# Nanobody swaps at the surface of MimD

The target is MimD, the effector subunit of a propane 2-monooxygenase from an unclassified Arthrobacter. The site spans a strand and a nearby helix and loop.

Target sequence, possibly a single domain: MNEMVFGSGAGSSNMCGVTLMNNQNGYVVAEVMGRKPGVKLVEFPSMIRVDSTETLTFDFAEIGEELGQDFDQTDFEEIMSTHYGRMVHFDDRTMLFANPEEAAEYIGFDLMPVQP

Starting nanobody: QVQLVESGGGLVQTGGSLRLSCAASGRTSSLYEMGWFRQAPGKEREFVSSIRWSSGSTFYANSVKGRFTISRDNAKNTVYLQMNSLKAEDTAVYYCAAALVSRVGGGSLRPNNYWGQGTQVTVSS

Co-folded model of the target and the binder:
Amino acid sequence: MNEMVFGSGAGSSNMCGVTLMNNQNGYVVAEVMGRKPGVKLVEFPSMIRVDSTETLTFDFAEIGEELGQDFDQTDFEEIMSTHYGRMVHFDDRTMLFANPEEAAEYIGFDLMPVQP
Amino acid sequence: QVQLVESGGGLVQTGGSLRLSCAASGRTSSLYEMGWFRQAPGKEREFVSSIRWSSGSTFYANSVKGRFTISRDNAKNTVYLQMNSLKAEDTAVYYCAAALVSRVGGGSLRPNNYWGQGTQVTVSS
Repeated sequence: MNEMVFGSGAGSSNMCGVTLMNNQNGYVVAEVMGRKPGVKLVEFPSMIRVDSTETLTFDFAEIGEELGQDFDQTDFEEIMSTHYGRMVHFDDRTMLFANPEEAAEYIGFDLMPVQP
Repeated sequence: QVQLVESGGGLVQTGGSLRLSCAASGRTSSLYEMGWFRQAPGKEREFVSSIRWSSGSTFYANSVKGRFTISRDNAKNTVYLQMNSLKAEDTAVYYCAAALVSRVGGGSLRPNNYWGQGTQVTVSS
């Protein structure tokens, strides 16, 4: 256990992370994210930590495919108890940045669809 | 909700000028960026120009640099596009766009984006 659940173990301060409930949805999200490079999982009796030194992207279509049913922002918010880093909510995903300035690439017109 | 109302389109001769306006109304306190895209018949919509609301920083597509100028009136939540030295290739429907960024619980951000209905710009010889 580390109350610094952010993966801020010795010497690291450039991380981000979430704490998830240890229910079915929480385990599926953790499983999907754990396959990704740089993602660390730590399971506790009542929660799962998901930490990364890189940007975390919780892709709802990807999670829904693994879960076998639709998964949306409301479902994600129900299982996330805490987080550290800059979190940005989209319709189709939630992104979490260790450096808030990196979120600027995902806000504004840089990521707007070219067709309405 | 935010509504965008464009005006200022029309027919103009090559070498002429037009000024487009777009007013944002509704819940505009989270305005982050406003600007313009355009779509010519048979082509994909493309970025033209934008302005970051708080800083005033401006951005332009290479095809319009030096000819188009974007500006804003913060008090009216209105963005303007001054289009000079117009060419036939500038013929398109011009769409106003607004990007908003709200703060939500826990310090999280929620971007929301809006489009206008478009205004026709036609440049003839």

Numbering runs sequentially along each chain, and every swap is in the nanobody. All structures and binding effects here are computed, with nothing made or measured.

Initially, the binder's CDR3 loop pairs with the target strand at M87 and H89. Binder residues E33, F37, F47, S50, A97 and A99 surround target F109. Each trial is compared with the working design, the best so far.

## CDR3 beside the target strand

Trial 1 swaps G to P at position 106, where glycine only grazes target H83. Predicted binding is stronger, and the swap is kept. The pose shifts, with P106 forming a backbone hydrogen bond to target H83 and binder G107 pairing with the backbone of target M87. Proline may stiffen the loop in a suitable shape.

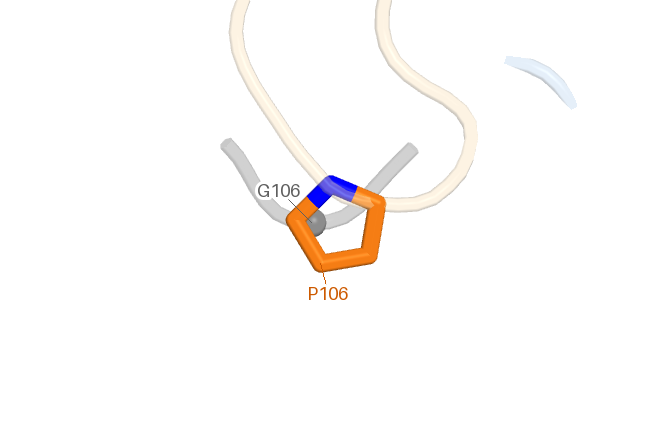
G to P at 106, with no target residue near enough to draw; close-ups show old side chains gray, new ones orange and target residues blue. Each close-up shows one of several predicted models, with close polar atoms joined by dashes; the description keeps to bonds found in a majority of the models.

Trial 2 swaps V to T at 104, G to Y at 107, L to M at 109 and N to T at 113. V104 and N113 make marginal contacts, while G107 and L109 pair with the target strand. Predicted binding is much weaker. The pairing survives, but the pose moves and binder P106 loses its bond to target H83, possibly to accommodate tyrosine.

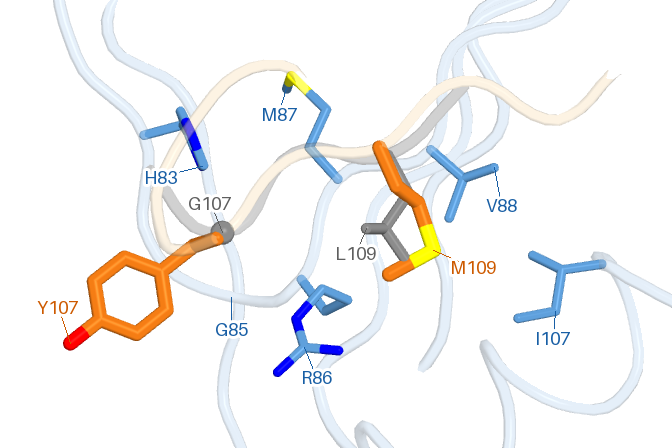
L to M at 109 and G to Y at 107, with target H83, R86, M87 and V88.

## The strand and the pocket around target F109

Trial 3 swaps Y to S at 32, S to D at 50, S to F at 108 and L to W at 109. The old residues respectively contact target I107 and G108, contact F109, brush the strand and pair with it. The variant is far less likely to bind, by the model, and has no reliable pose. Charge beside target F109 or crowding at the strand could be responsible.

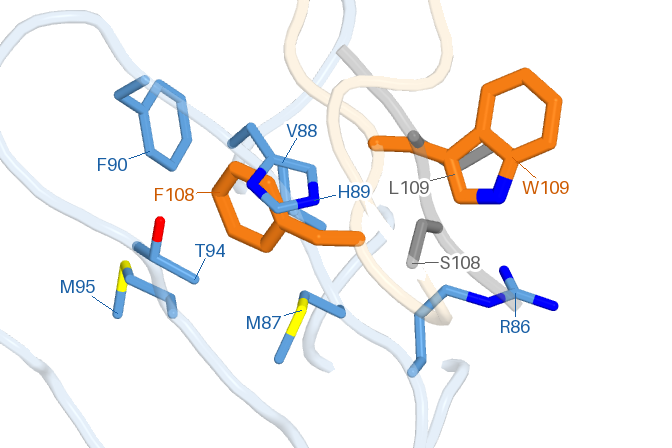
L to W at 109 and S to F at 108, overlaid on the earlier pose near target R86 to F90.

Trial 4 swaps S to N at position 108, where serine lightly touches target H83, M87 and H89. This is predicted to diminish binding. Asparagine packs against target M87 and H89 and hydrogen-bonds to H89, so the contacts do not explain the loss.

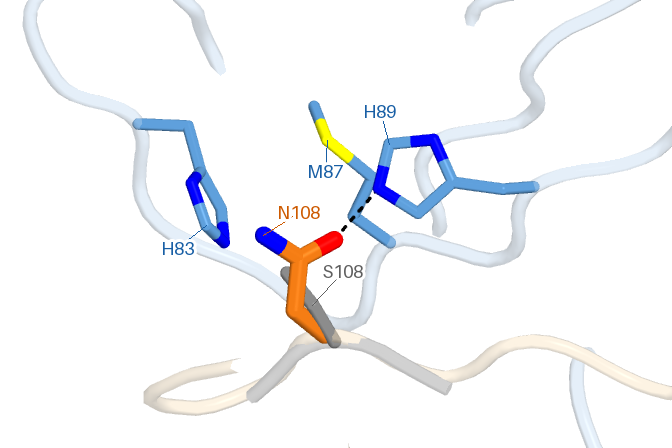
S to N at 108, with target H83, M87 and H89.

Trial 5 swaps G to L at 35, A to P at 98, V to L at 101 and S to Y at 108. G35 and A98 graze target F109, V101 rests on target I107, and S108 skims the strand. Predicted binding drops sharply, and no pose is dependable. Leucine at 35 might crowd the pocket, or proline might distort the base of CDR3.

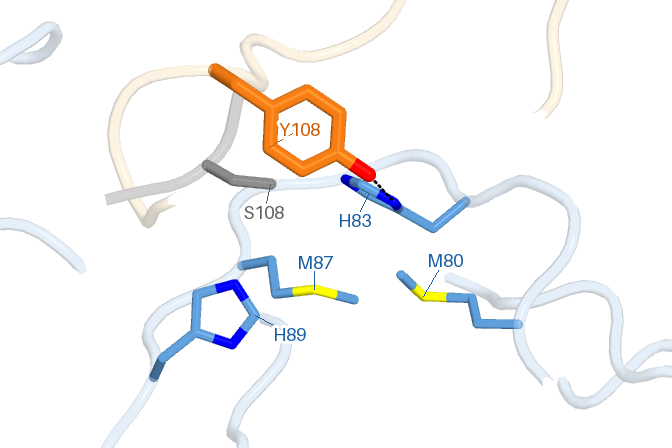
S to Y at 108, with target M80, H83, M87 and H89.

Trial 6 swaps G to K at 35, L to G at 109 and P to D at 111. G35 borders target F109, L109 lies against target R86 while pairing with the strand, and P111 contacts target V88 and F90. The set is predicted to weaken binding greatly, leaving the pose uncertain. Placing charges beside nonpolar groups and removing leucine's packing are plausible costs.

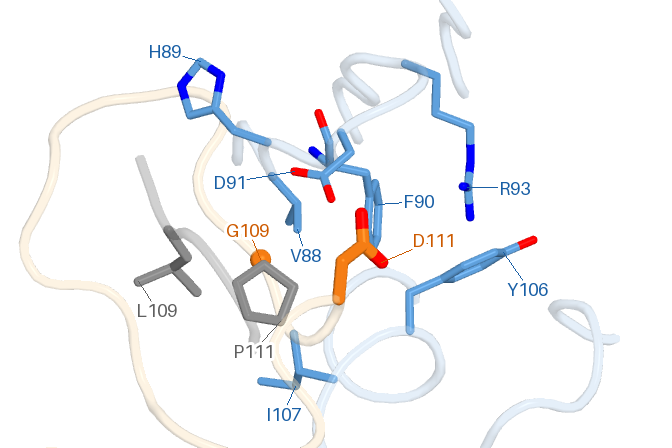
L to G at 109 and P to D at 111, overlaid on the earlier pose near target V88, F90 and I107.

Trial 7 swaps Y to I at 32, G to L at 107, R to F at 110 and P to V at 111. Y32 contacts target I107 and G108, G107 pairs with target M87, R110 grazes target Q73, H89 and D91, and P111 sits on target V88 and F90. Predicted binding is far weaker. With no trustworthy pose, the cause is unresolved.

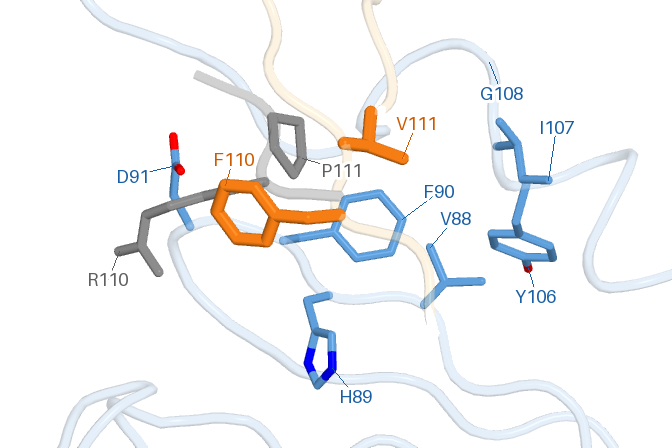
P to V at 111 and R to F at 110, with target V88 to D91 and Y106 to G108.

Trial 8 swaps Y to N at 32, S to H at 50 and R to W at 110. Y32 and S50 contact the target's I107 to F109 stretch, and R110 brushes its Q73, H89 and D91. By the model, binding is much less likely, and the nanobody cannot be placed with confidence. Histidine may be too large for the pocket, and tryptophan may suit arginine's polar surroundings poorly.

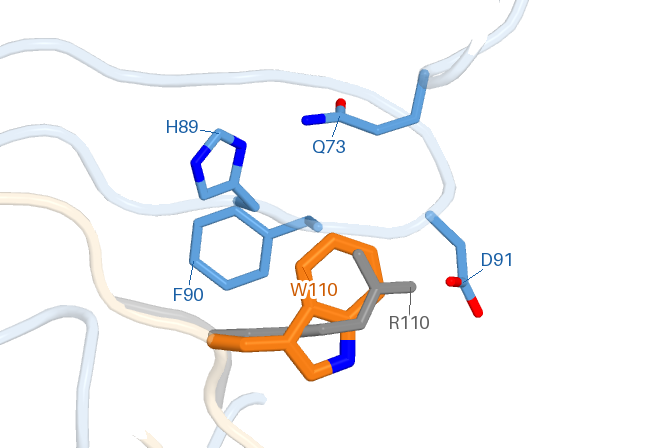
R to W at 110, with target Q73, H89, F90 and D91.

## The target's I107 to F109 stretch and its neighbors

Trial 9 swaps A to L at position 99, where alanine packs against target G108 and F109. Predicted binding is weaker. Leucine also reaches target I107, but binder Y32 loses contact with target G108, suggesting that the extra bulk disturbs its neighbors in this design.

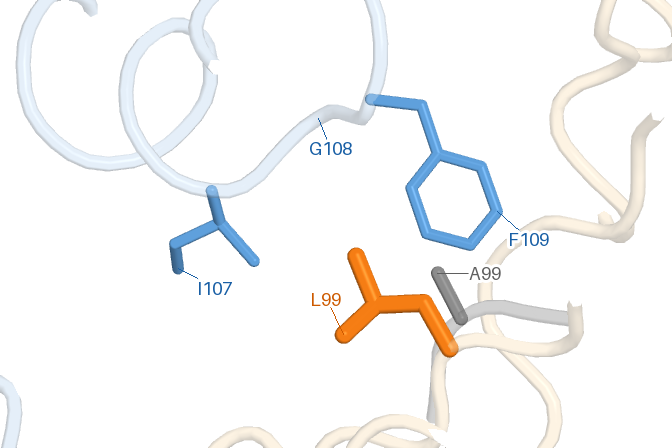
A to L at 99, with target I107, G108 and F109.

Trial 10 swaps Y to F at 32, S to K at 50 and P to Y at 111. These positions contact target I107 and G108, F109, and V88 and F90, respectively. The combination is predicted to diminish binding severely and yields no credible pose. Lysine beside target F109 or a bulky ring at 111 may fit badly.

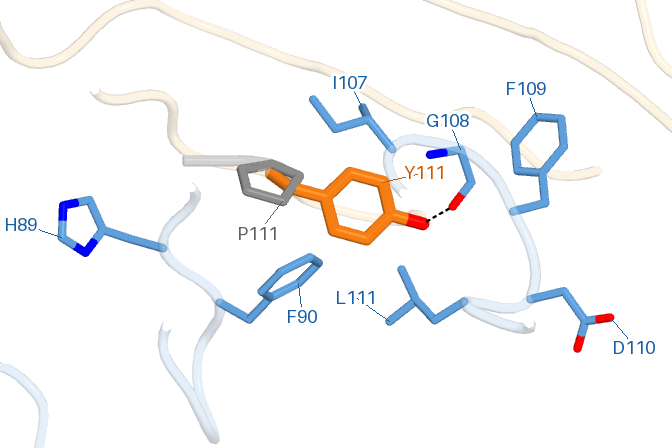
P to Y at 111, with target H89, F90 and I107 to L111.

Trial 11 swaps A to L at 99, L to V at 100, S to T at 108 and P to V at 111. A99 contacts target G108 and F109, L100 has no steady partner, S108 skims the strand, and P111 rests on target V88 and F90. The set is predicted to boost binding, and all four swaps carry forward.

Binder T108 hydrogen-bonds to target H83 and packs against M87. Binder V111 contacts target F90 and I107 and, having the backbone NH that proline lacks, pairs with target H89. Binder L99 again reaches target I107. The extended pairing may offset leucine's earlier cost, though no swap can be credited alone.

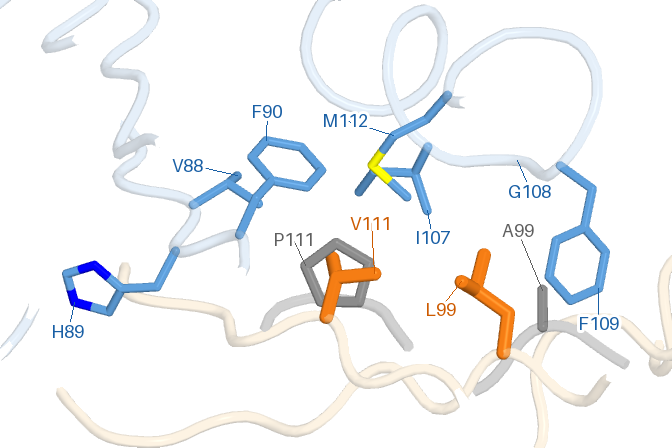
P to V at 111 and A to L at 99, with target V88 to F90, I107 to F109 and M112.

## CDR3 near target H83 and R86

Trial 12 swaps R to T at 103, G to A at 107 and N to K at 113. R103 lies near the similarly charged target R86, G107 bonds through its backbone to target R86 and M87, and N113 grazes target D91 and F109. Predicted binding is stronger, and these swaps join the working design. T103 has no steady contact, A107 keeps both bonds, and K113 packs against target F109. Reduced repulsion and added packing may both contribute.

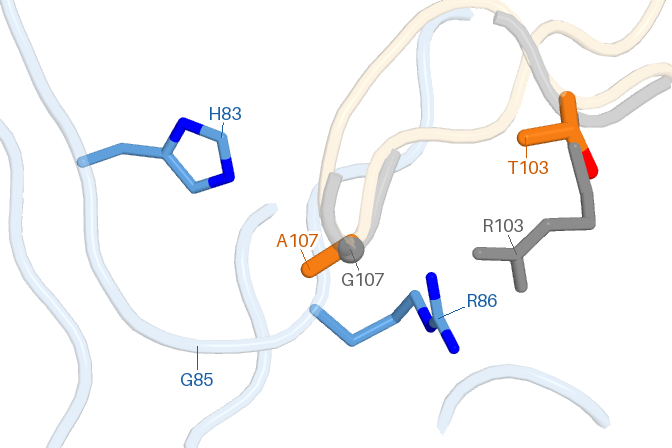
G to A at 107 and R to T at 103, with target H83, G85 and R86.

Trial 13 swaps E to G at 33, S to Y at 50, P to R at 106 and A to F at 107. E33 and S50 contact target F109, with E33 also bonding to its backbone, while P106 bonds to target H83 and A107 to target R86 and M87. The variant is far less likely to bind, by the model. In the shifted pose, binder F107 keeps its bonds but R106 loses contact. Binder Y50 meets target L111 and M112, and binder F37 and F47 lose target F109, suggesting a disrupted pocket.

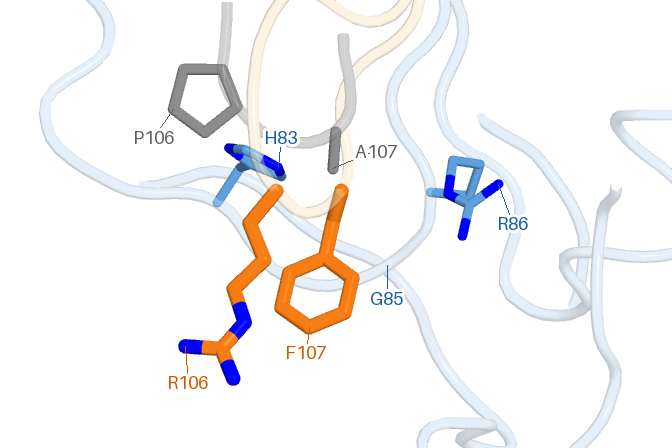
A to F at 107 and P to R at 106, with target H83, G85 and R86.

Trial 14 swaps T to L at position 108, where threonine bonds to target H83 and contacts M87. The swap is predicted to weaken binding. Leucine packs against target M87 and H89, and the backbone bond to H83 passes from binder P106 to A107. Losing threonine's hydroxyl probably outweighs the extra packing.

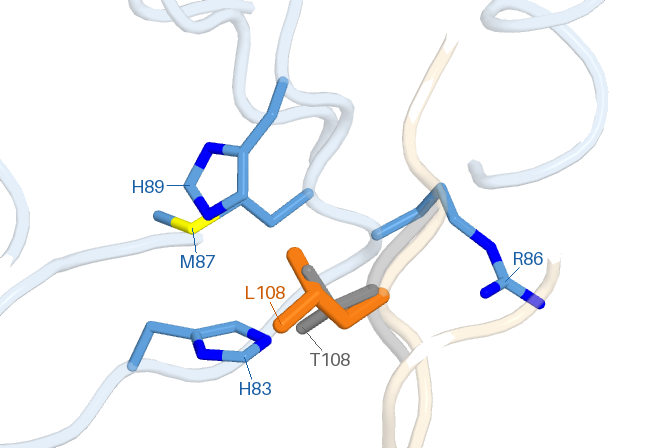
T to L at 108, with target H83, R86, M87 and H89.

Trial 15 swaps L to V at 99, T to I at 108, L to M at 109 and R to K at 110. L99 contacts target G108, F109 and M112, T108 bonds to target H83, L109 packs against target R86 and V88, and R110 forms a salt bridge with target E77. Predicted binding is weaker. Strand pairing persists and binder N112 gains a bond to target D91, but the salt bridge and the hydrogen bonds to target H83, R86 and I107 disappear, which may account for the decline.

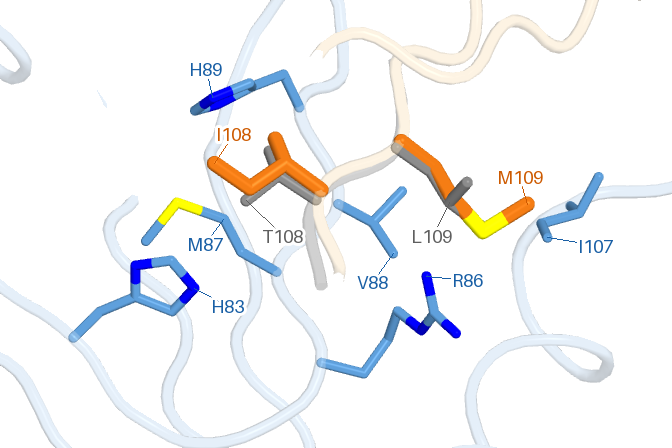
L to M at 109 and T to I at 108, with target H83, R86 to H89 and I107.

## The whole interface

The best design comes from trial 12 and combines the swaps of trials 1, 11 and 12. Its predicted binding is much stronger than the starting nanobody's, and its modelled interface is confident.

Final sequence: QVQLVESGGGLVQTGGSLRLSCAASGRTSSLYEMGWFRQAPGKEREFVSSIRWSSGSTFYANSVKGRFTISRDNAKNTVYLQMNSLKAEDTAVYYCAALVVSTVGPATLRVNKYWGQGTQVTVSS

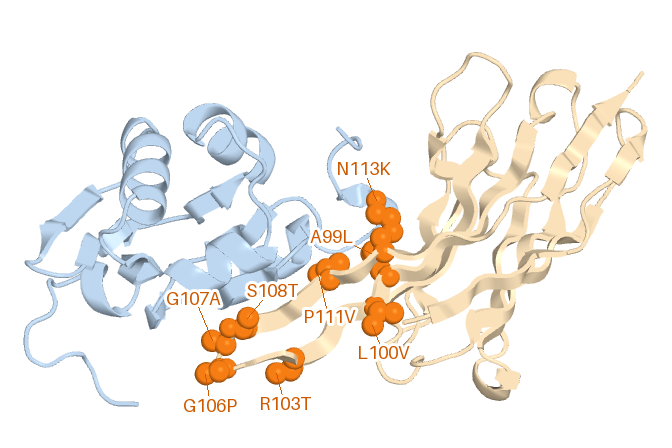
The final complex, with the target pale blue, the binder pale orange and side chains changed from the start as orange spheres.

The predictions favor a CDR3 that pairs with target M87 and H89 through binder positions 107, 109 and 111. Its preferred side chains are proline at 106, a small residue at 107, threonine at 108 for target H83, leucine at 109, arginine at 110 for target E77, and valine at 111. They also favor enclosing target F109 with binder E33, aromatic F37 and F47, and small S50 and A97, with Y32 against target I107. Leucine at 99 is favored only in combination.

The predictions argue against asparagine or leucine at binder position 108. More tentatively, since these swaps came in groups, they suggest avoiding bulk or charge at 35 and 50, large side chains at 107, replacements for Y32, and positive charge near target R86.